Student: Which surface of the target does this antibody Fv cover?

Tutor: A patch of helices and connecting loops on a Cro/CI family transcriptional regulator, mixing charged and hydrophobic side chains. All structures and binding effects here come from computation, not measurement.

Student: The target sequence is MTDKELIKKLGGAKILGKYLGLKNPHQTVGNWGRRGIPARVRLDYPELFQTDSPPNLNVVQKKESQNGE

The starting binder, numbered sequentially along each chain, is VH: QVQLQQPGAELVKPGASVKLSCKASGYTFTLYPMNWVKQRPGQGLEWIGNIDPKDGATHYNEKFKNKATLTVDTSSSTAYMQLSSLTSDDSAVYYCANIMPKKNYWGQGTLVTVSA VL: DIVMTQAAPSVPVTPGESVSISCRSSKSLLDEYLGNALYWFLQRPGQSPQLLIYRASNRYSGVPDRFSGSGSGTAFTLRISRVEAEDVGVYYCLQSLQFPYTFGAGTKLELK

Predicted structure:
């Protein structure tokens, strides 16, 4: 799976950027699709980048919001 | 539910060694480094080091390099810290913790008391 | 090693007031990919530390919005608006830019 494909599977630049707390998600994540996801990002978010089953962050964030507690 | 379970207390004699345990549950143990943190009574936090459960790789604060040894047992999802040549300066609460932006859980800490 | 300095050892506060807690680093914590490698923790009396803010300005899951972080490079601030009694405890900054990770000495928030 390419880094571009992984970013799309995670929910695209906007959804991934919100998960990561990025200020300029389209520019930052777009660069990762071109040049690769940086090693520090992979290490800090192993739940996304060091798994055979990357989550769909749009669904995950929706569940966390609905569960509130 | 994520839990990092630590024994509450250990009473040990000067010069001895102790092996502190941290049993993880509720998450994929091998995915996240385990950190160890010291806190003397009434004082601040000191990072001792961490261990990557995937391959056993360690990073130590140089202050603790000859005091602490970090290991893991992936079959039991348990991290260990051995403290050697104990002195009264080693009397403290010792925490295990995940310290990551989306995974931040701490054990309740083990109070180690070094007493003759 | 990166030295983390919290100049105020304690800050008195009246419930309902807002306060700021400062943290400075001896080296820039700005990472070009993810921003500032700085955490804020609260340790309430008798409890383990809990994460409030990661990467200087992002609230950890479940943390009330009265907690906010700001700053960049070498100077960082945790702001607590409308302080509540449960906010009493010691606040620590932690840098994770490089090993060894290092904490500030802590700032105790006390009710007047």

What does the swap VH L31->P in CDR-H1 do?

Tutor: It is predicted to weaken binding. Leucine rests against target P46 and Q50, whereas proline only grazes E47. The pose shifts, and VH K54, VH K102 and VL R55 lose hydrogen bonds, perhaps because proline constrains the loop.

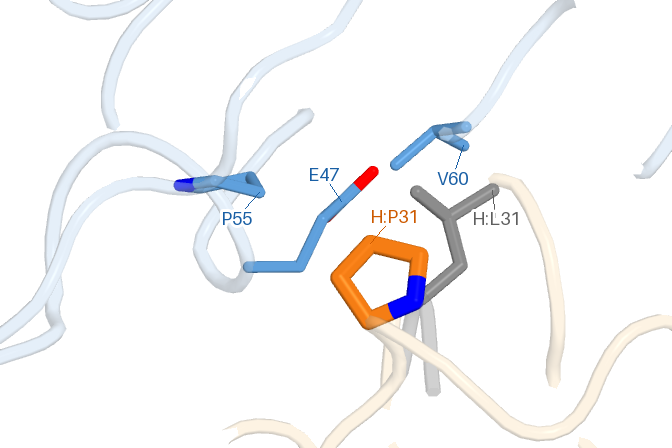
VH L31->P near target E47, P55 and V60, with the old binder overlaid on the new pose, the old side chain gray, the new orange and the target blue. Only one of the repeated predictions is pictured each time, with dashes for its possible hydrogen bonds; a bond that most other predictions lack is treated as absent in the text.

Student: What about VL Y33->L, N58->F and S96->A together?

Tutor: Predicted affinity is lower. VL L33 adds target W32 and V41 to tyrosine's contact with P38, F58 settles against target G21, and position 96 still skims R40. VH K102 loses its hydrogen bond to target Y19. These contacts single out no culprit.

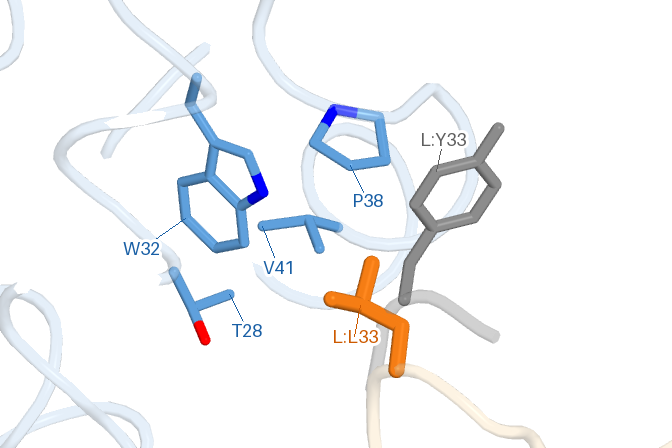
VL Y33->L with target T28, W32, P38 and V41.

Student: And VL L97->D in CDR-L3?

Tutor: Predicted binding is essentially unchanged. Aspartate keeps the backbone hydrogen bond to target R40 and adds a salt bridge, whose benefit may be offset by the cost of shedding water. The starting design remains the running best.

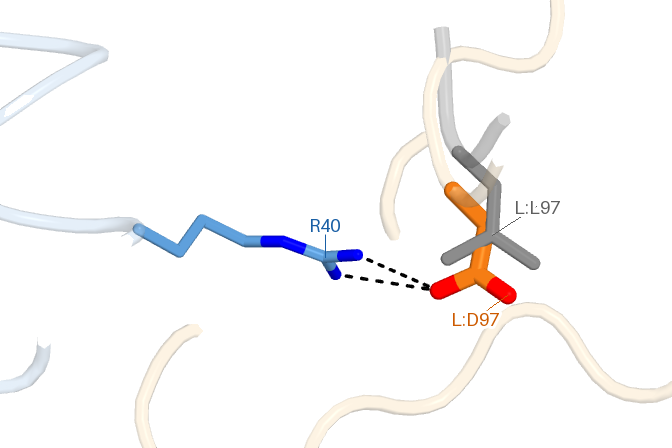
VL L97->D beside target R40.

Student: How does VL N58->F fare alone?

Tutor: The modelled interaction gets stronger, making this the running best. Asparagine hardly reaches target G21, but this CDR-L2 ring lies against it, plausibly because glycine leaves the backbone accessible. The gain comes despite lost hydrogen bonds from VH K54 and K102, and suggests that VL Y33->L or S96->A caused the earlier setback.

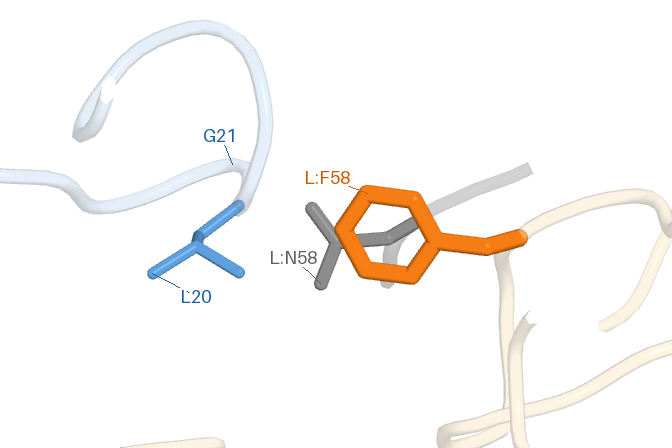
VL N58->F with target L20 and G21.

Student: Suppose the next step is VL D31->S with Y54->W.

Tutor: That is predicted to bind far worse, with no reliable pose. Serine cannot make D31's salt bridge to target R40, and tryptophan may crowd the framework position beside target Y45. Either could be responsible.

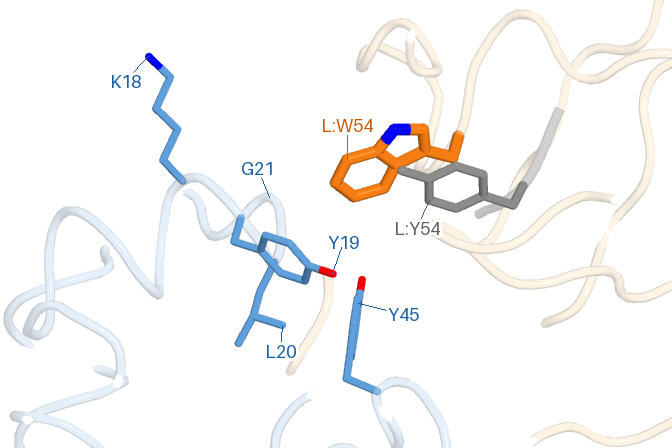
VL Y54->W with target K18, Y19, L20, G21 and Y45.

Student: And VL D31->K, Y33->W and R55->K?

Tutor: Predicted affinity drops sharply, and the binder's placement is uncertain. The swaps reverse a charge beside target R40, enlarge the ring on P38, and replace the arginine that hydrogen-bonds to Y45 and the L20 backbone. Their effects cannot be separated.

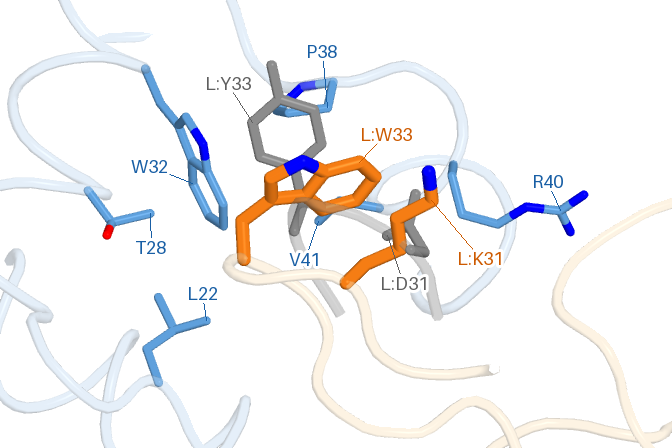
VL Y33->W and D31->K with target L22, T28, W32, P38, R40 and V41.

Student: What happens with VL Q98->E?

Tutor: The modelled interaction stays about as strong. This CDR-L3 glutamine has no lasting contact, and glutamate only brushes target R40, probably too peripherally to matter. It is not kept.

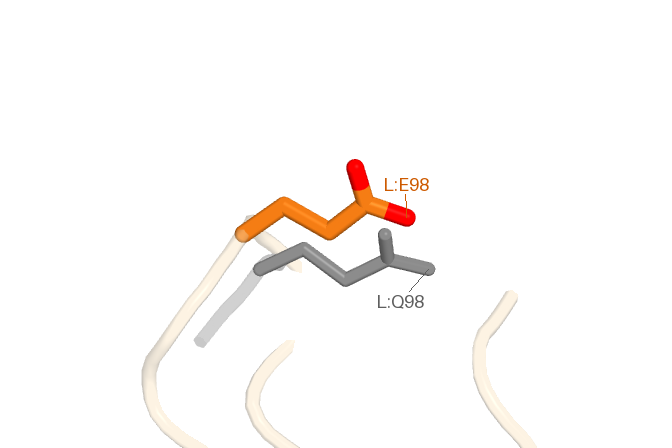
VL Q98->E, with no target residue near enough to draw.

Student: What about VL G35->K in CDR-L1?

Tutor: It is predicted to weaken binding greatly, leaving no dependable pose. Glycine makes no stable target contact, so lost contacts cannot explain this. The loop may need its flexibility or small size.

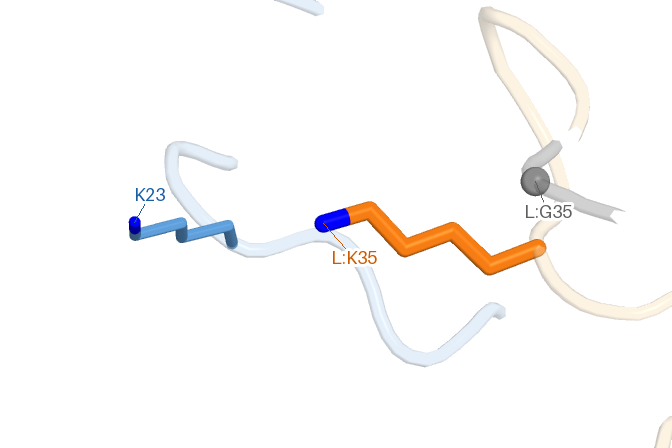
VL G35->K near target K23.

Student: And VL A37->D in the same loop?

Tutor: The design is predicted to bind worse. Alanine makes no regular contact; aspartate forms a salt bridge with target R40 but also sits near negative D44. VL R55 pairs with D44 and releases the L20 backbone, while VL L34 loses D44. Repulsion and rearrangement probably outweigh the new bridges.

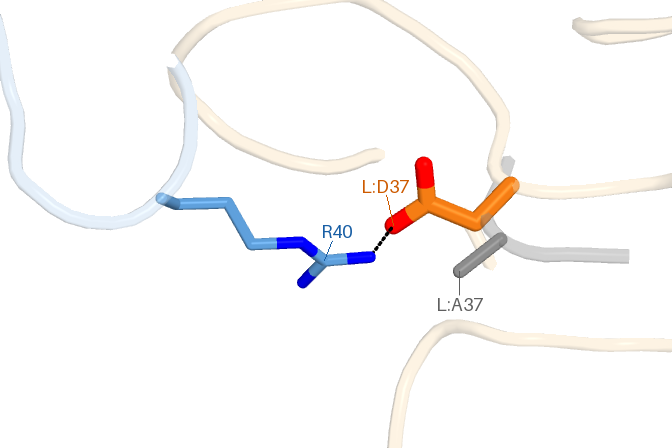
VL A37->D beside target R40.

Student: What does VH M100->K do in CDR-H3?

Tutor: It is predicted to strengthen binding and joins the running best. Methionine lies against target D44 and P46. Lysine keeps the D44 contact and hydrogen-bonds to the L43 backbone, so a positive donor seems to suit this acidic spot.

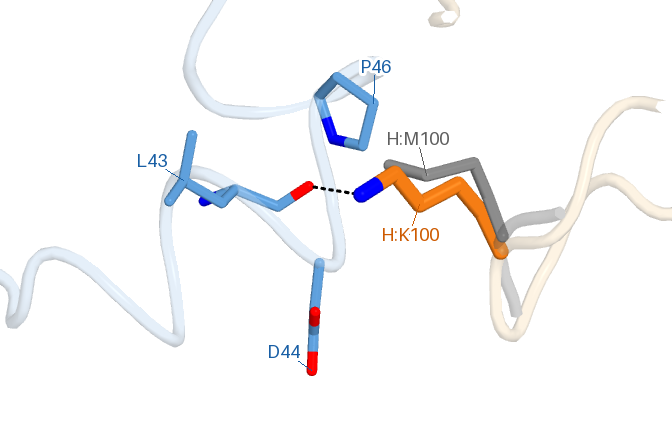
VH M100->K with target L43, D44 and P46.

Student: How about VH K54->Y with VL L34->G?

Tutor: The modelled interaction gets much weaker. Neither replacement holds a target contact. VH K54's hydrogen bond to the target Q50 backbone disappears, as does VL L34's packing against R40, V41, D44 and Y45. Emptying that central space is the likelier cause, though the step does not isolate it.

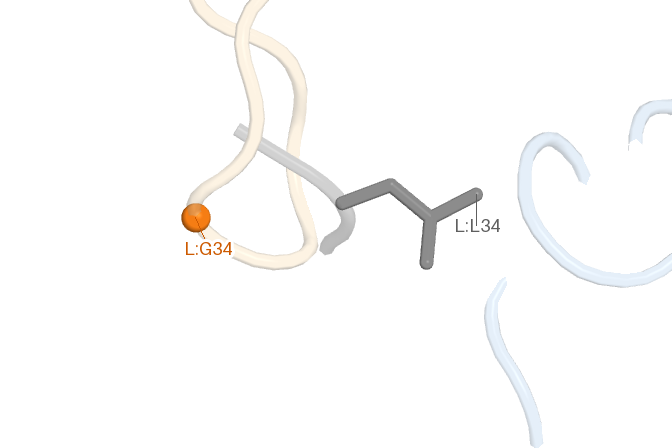
VL L34->G, with the old binder overlaid on the new pose and no target residue near enough to draw.

Student: And VH K103->Q with VL D31->H?

Tutor: Predicted affinity is higher, and both are carried forward. VH position 103 has no sustained contact before or after, and VL H31 leans on target R40 as aspartate does. VH L31 and Y32 gain contacts with target P46 and E47, so the benefit may be indirect. An acid at VL 31 appears dispensable.

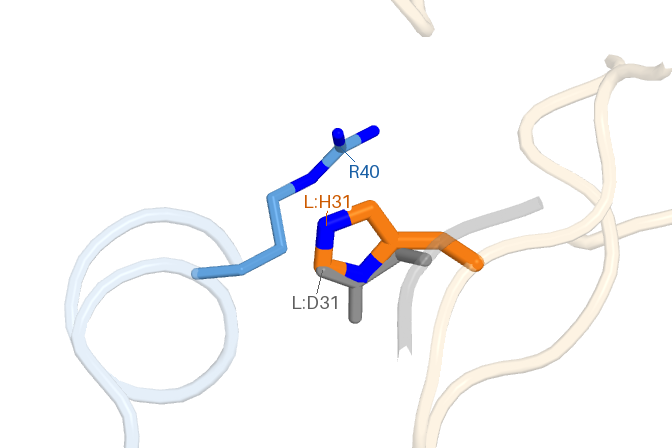
VL D31->H beside target R40.

Student: What about VL A37->I, L97->R and Q98->E?

Tutor: Together they are predicted to bind better, and all enter the running best. Isoleucine turns a glancing contact with target R40 into packing, without aspartate's charge near D44. VL R97 makes a backbone hydrogen bond to R40 despite their like charges, and VL S96 also gains a bond to it. VL E98 stays clear of the target. Closer enclosure of R40 may explain the gain, but no single swap earns the credit.

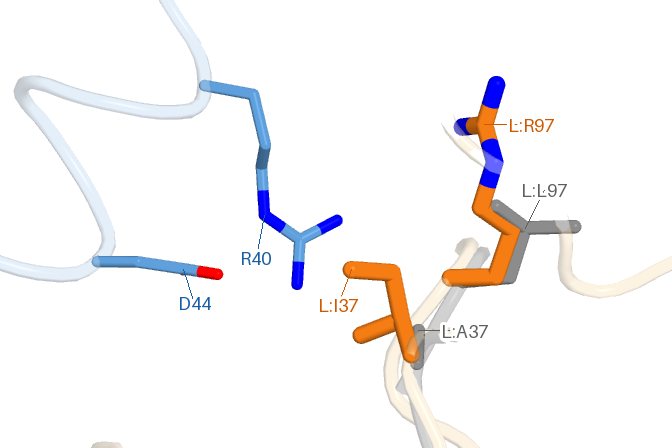
VL L97->R and A37->I with target R40 and D44.

Student: How does VL Y33->R fare?

Tutor: Predicted binding is far weaker, and no trustworthy pose emerges. In the running best, this CDR-L1 tyrosine nestles against target T28, W32 and P38. A flexible, charged side chain probably suits that largely nonpolar patch poorly.

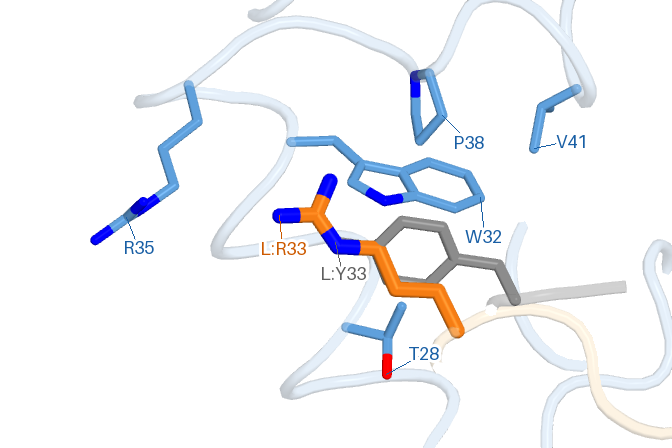
VL Y33->R with target T28, W32, R35, P38 and V41.

Student: And VL Y33->F?

Tutor: Predicted affinity hardly moves. Phenylalanine meets the same target residues, suggesting that the ring matters more than the hydroxyl. Tyrosine stays.

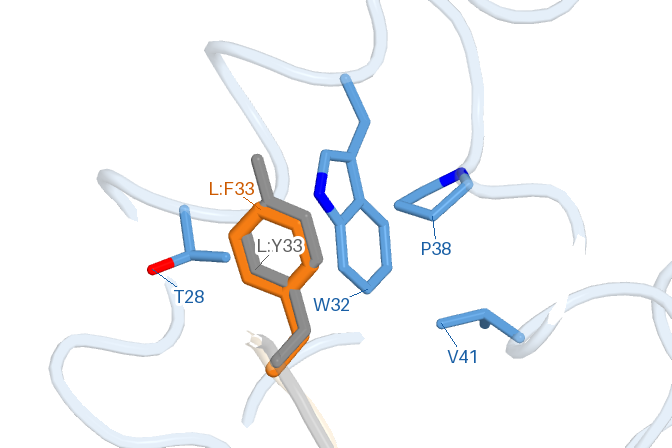
VL Y33->F with target T28, W32, P38 and V41.

Student: What about VH L31->H and P101->R with VL R55->K?

Tutor: The modelled interaction becomes far weaker, with no convincing pose. The swaps replace leucine against target P46, E47 and Q50, proline against D44 and Y45, and arginine bonded to L20 and Y45. VL R55->K again features in a large predicted loss, but is never tested alone.

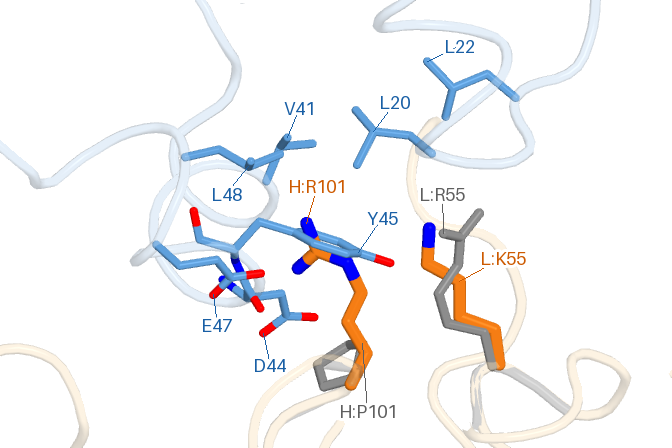
VH P101->R and VL R55->K overlaid on the earlier design's pose, with target L20, L22, V41, D44, Y45, E47 and L48.

Student: What does VL Y54->D do?

Tutor: It is predicted to weaken binding severely. Tyrosine only grazes target Y45, and aspartate loses even that, which seems too little to explain the result. This framework ring may support the neighboring loops, a role that the bulkier tryptophan could also disturb.

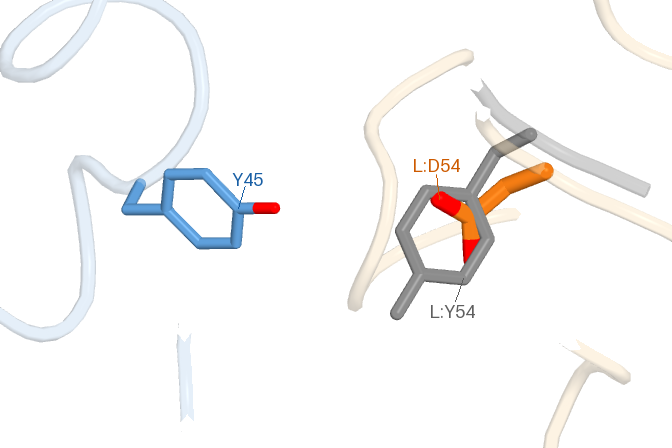
VL Y54->D near target Y45.

Student: And VH Y32->F and K100->P with VL F58->A?

Tutor: That is predicted to bind much worse. VH F32 keeps target P46 but loses the hydrogen bond to E47. VH P100 gives up lysine's bond to L43 and the salt bridge it has by now with D44. VL A58 no longer reaches G21. Each loss could contribute.

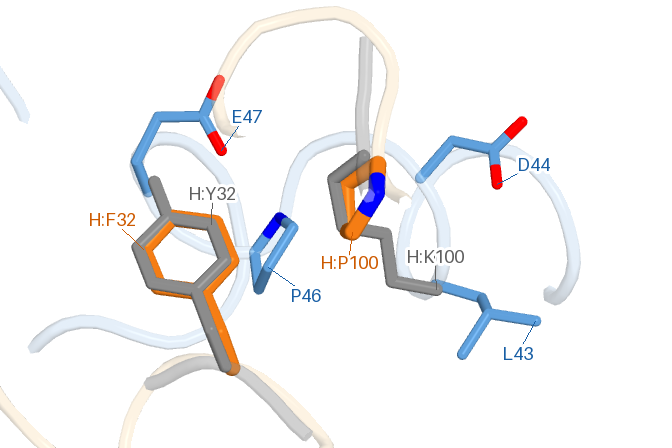
VH Y32->F and K100->P with target L43, D44, P46 and E47.

Student: Which design comes out best overall?

Tutor: The one carrying VH M100->K and K103->Q with VL D31->H, A37->I, N58->F, L97->R and Q98->E. Its predicted affinity is far higher than the starting design's, and its modelled interface is confident.

Its sequence is VH: QVQLQQPGAELVKPGASVKLSCKASGYTFTLYPMNWVKQRPGQGLEWIGNIDPKDGATHYNEKFKNKATLTVDTSSSTAYMQLSSLTSDDSAVYYCANIKPKQNYWGQGTLVTVSA VL: DIVMTQAAPSVPVTPGESVSISCRSSKSLLHEYLGNILYWFLQRPGQSPQLLIYRASFRYSGVPDRFSGSGSGTAFTLRISRVEAEDVGVYYCLQSREFPYTFGAGTKLELK

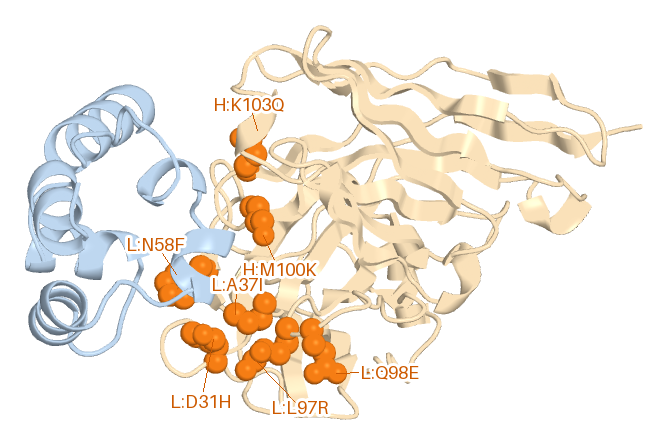
The whole final complex, with the target pale blue, the binder pale orange and side chains that differ from the start as orange spheres.

Student: So what does this target want from a binder?

Tutor: The predictions favor close packing along target R40 to E47. Around R40, that means VL H31, L34 and I37, with backbone hydrogen bonds from VL 96 and 97. Target L43 and D44 suit a positive donor such as VH K100. VH P101 and K102 cover Y45, while VH L31 and Y32 cover P46 and E47.

At the edges, they favor tyrosine or phenylalanine at VL 33 against target W32 and P38, and phenylalanine at VL 58 over G21. VL R55, bonded to L20 and Y45, is worth keeping, though that evidence comes from combined swaps.

They argue against proline at VH 31, arginine at VL 33 and aspartate at VL 37, and for preserving VL G35 and Y54 despite their scant contacts. Avoid adding acids simply to pair with target R40: neither new salt bridge to it improves predicted binding.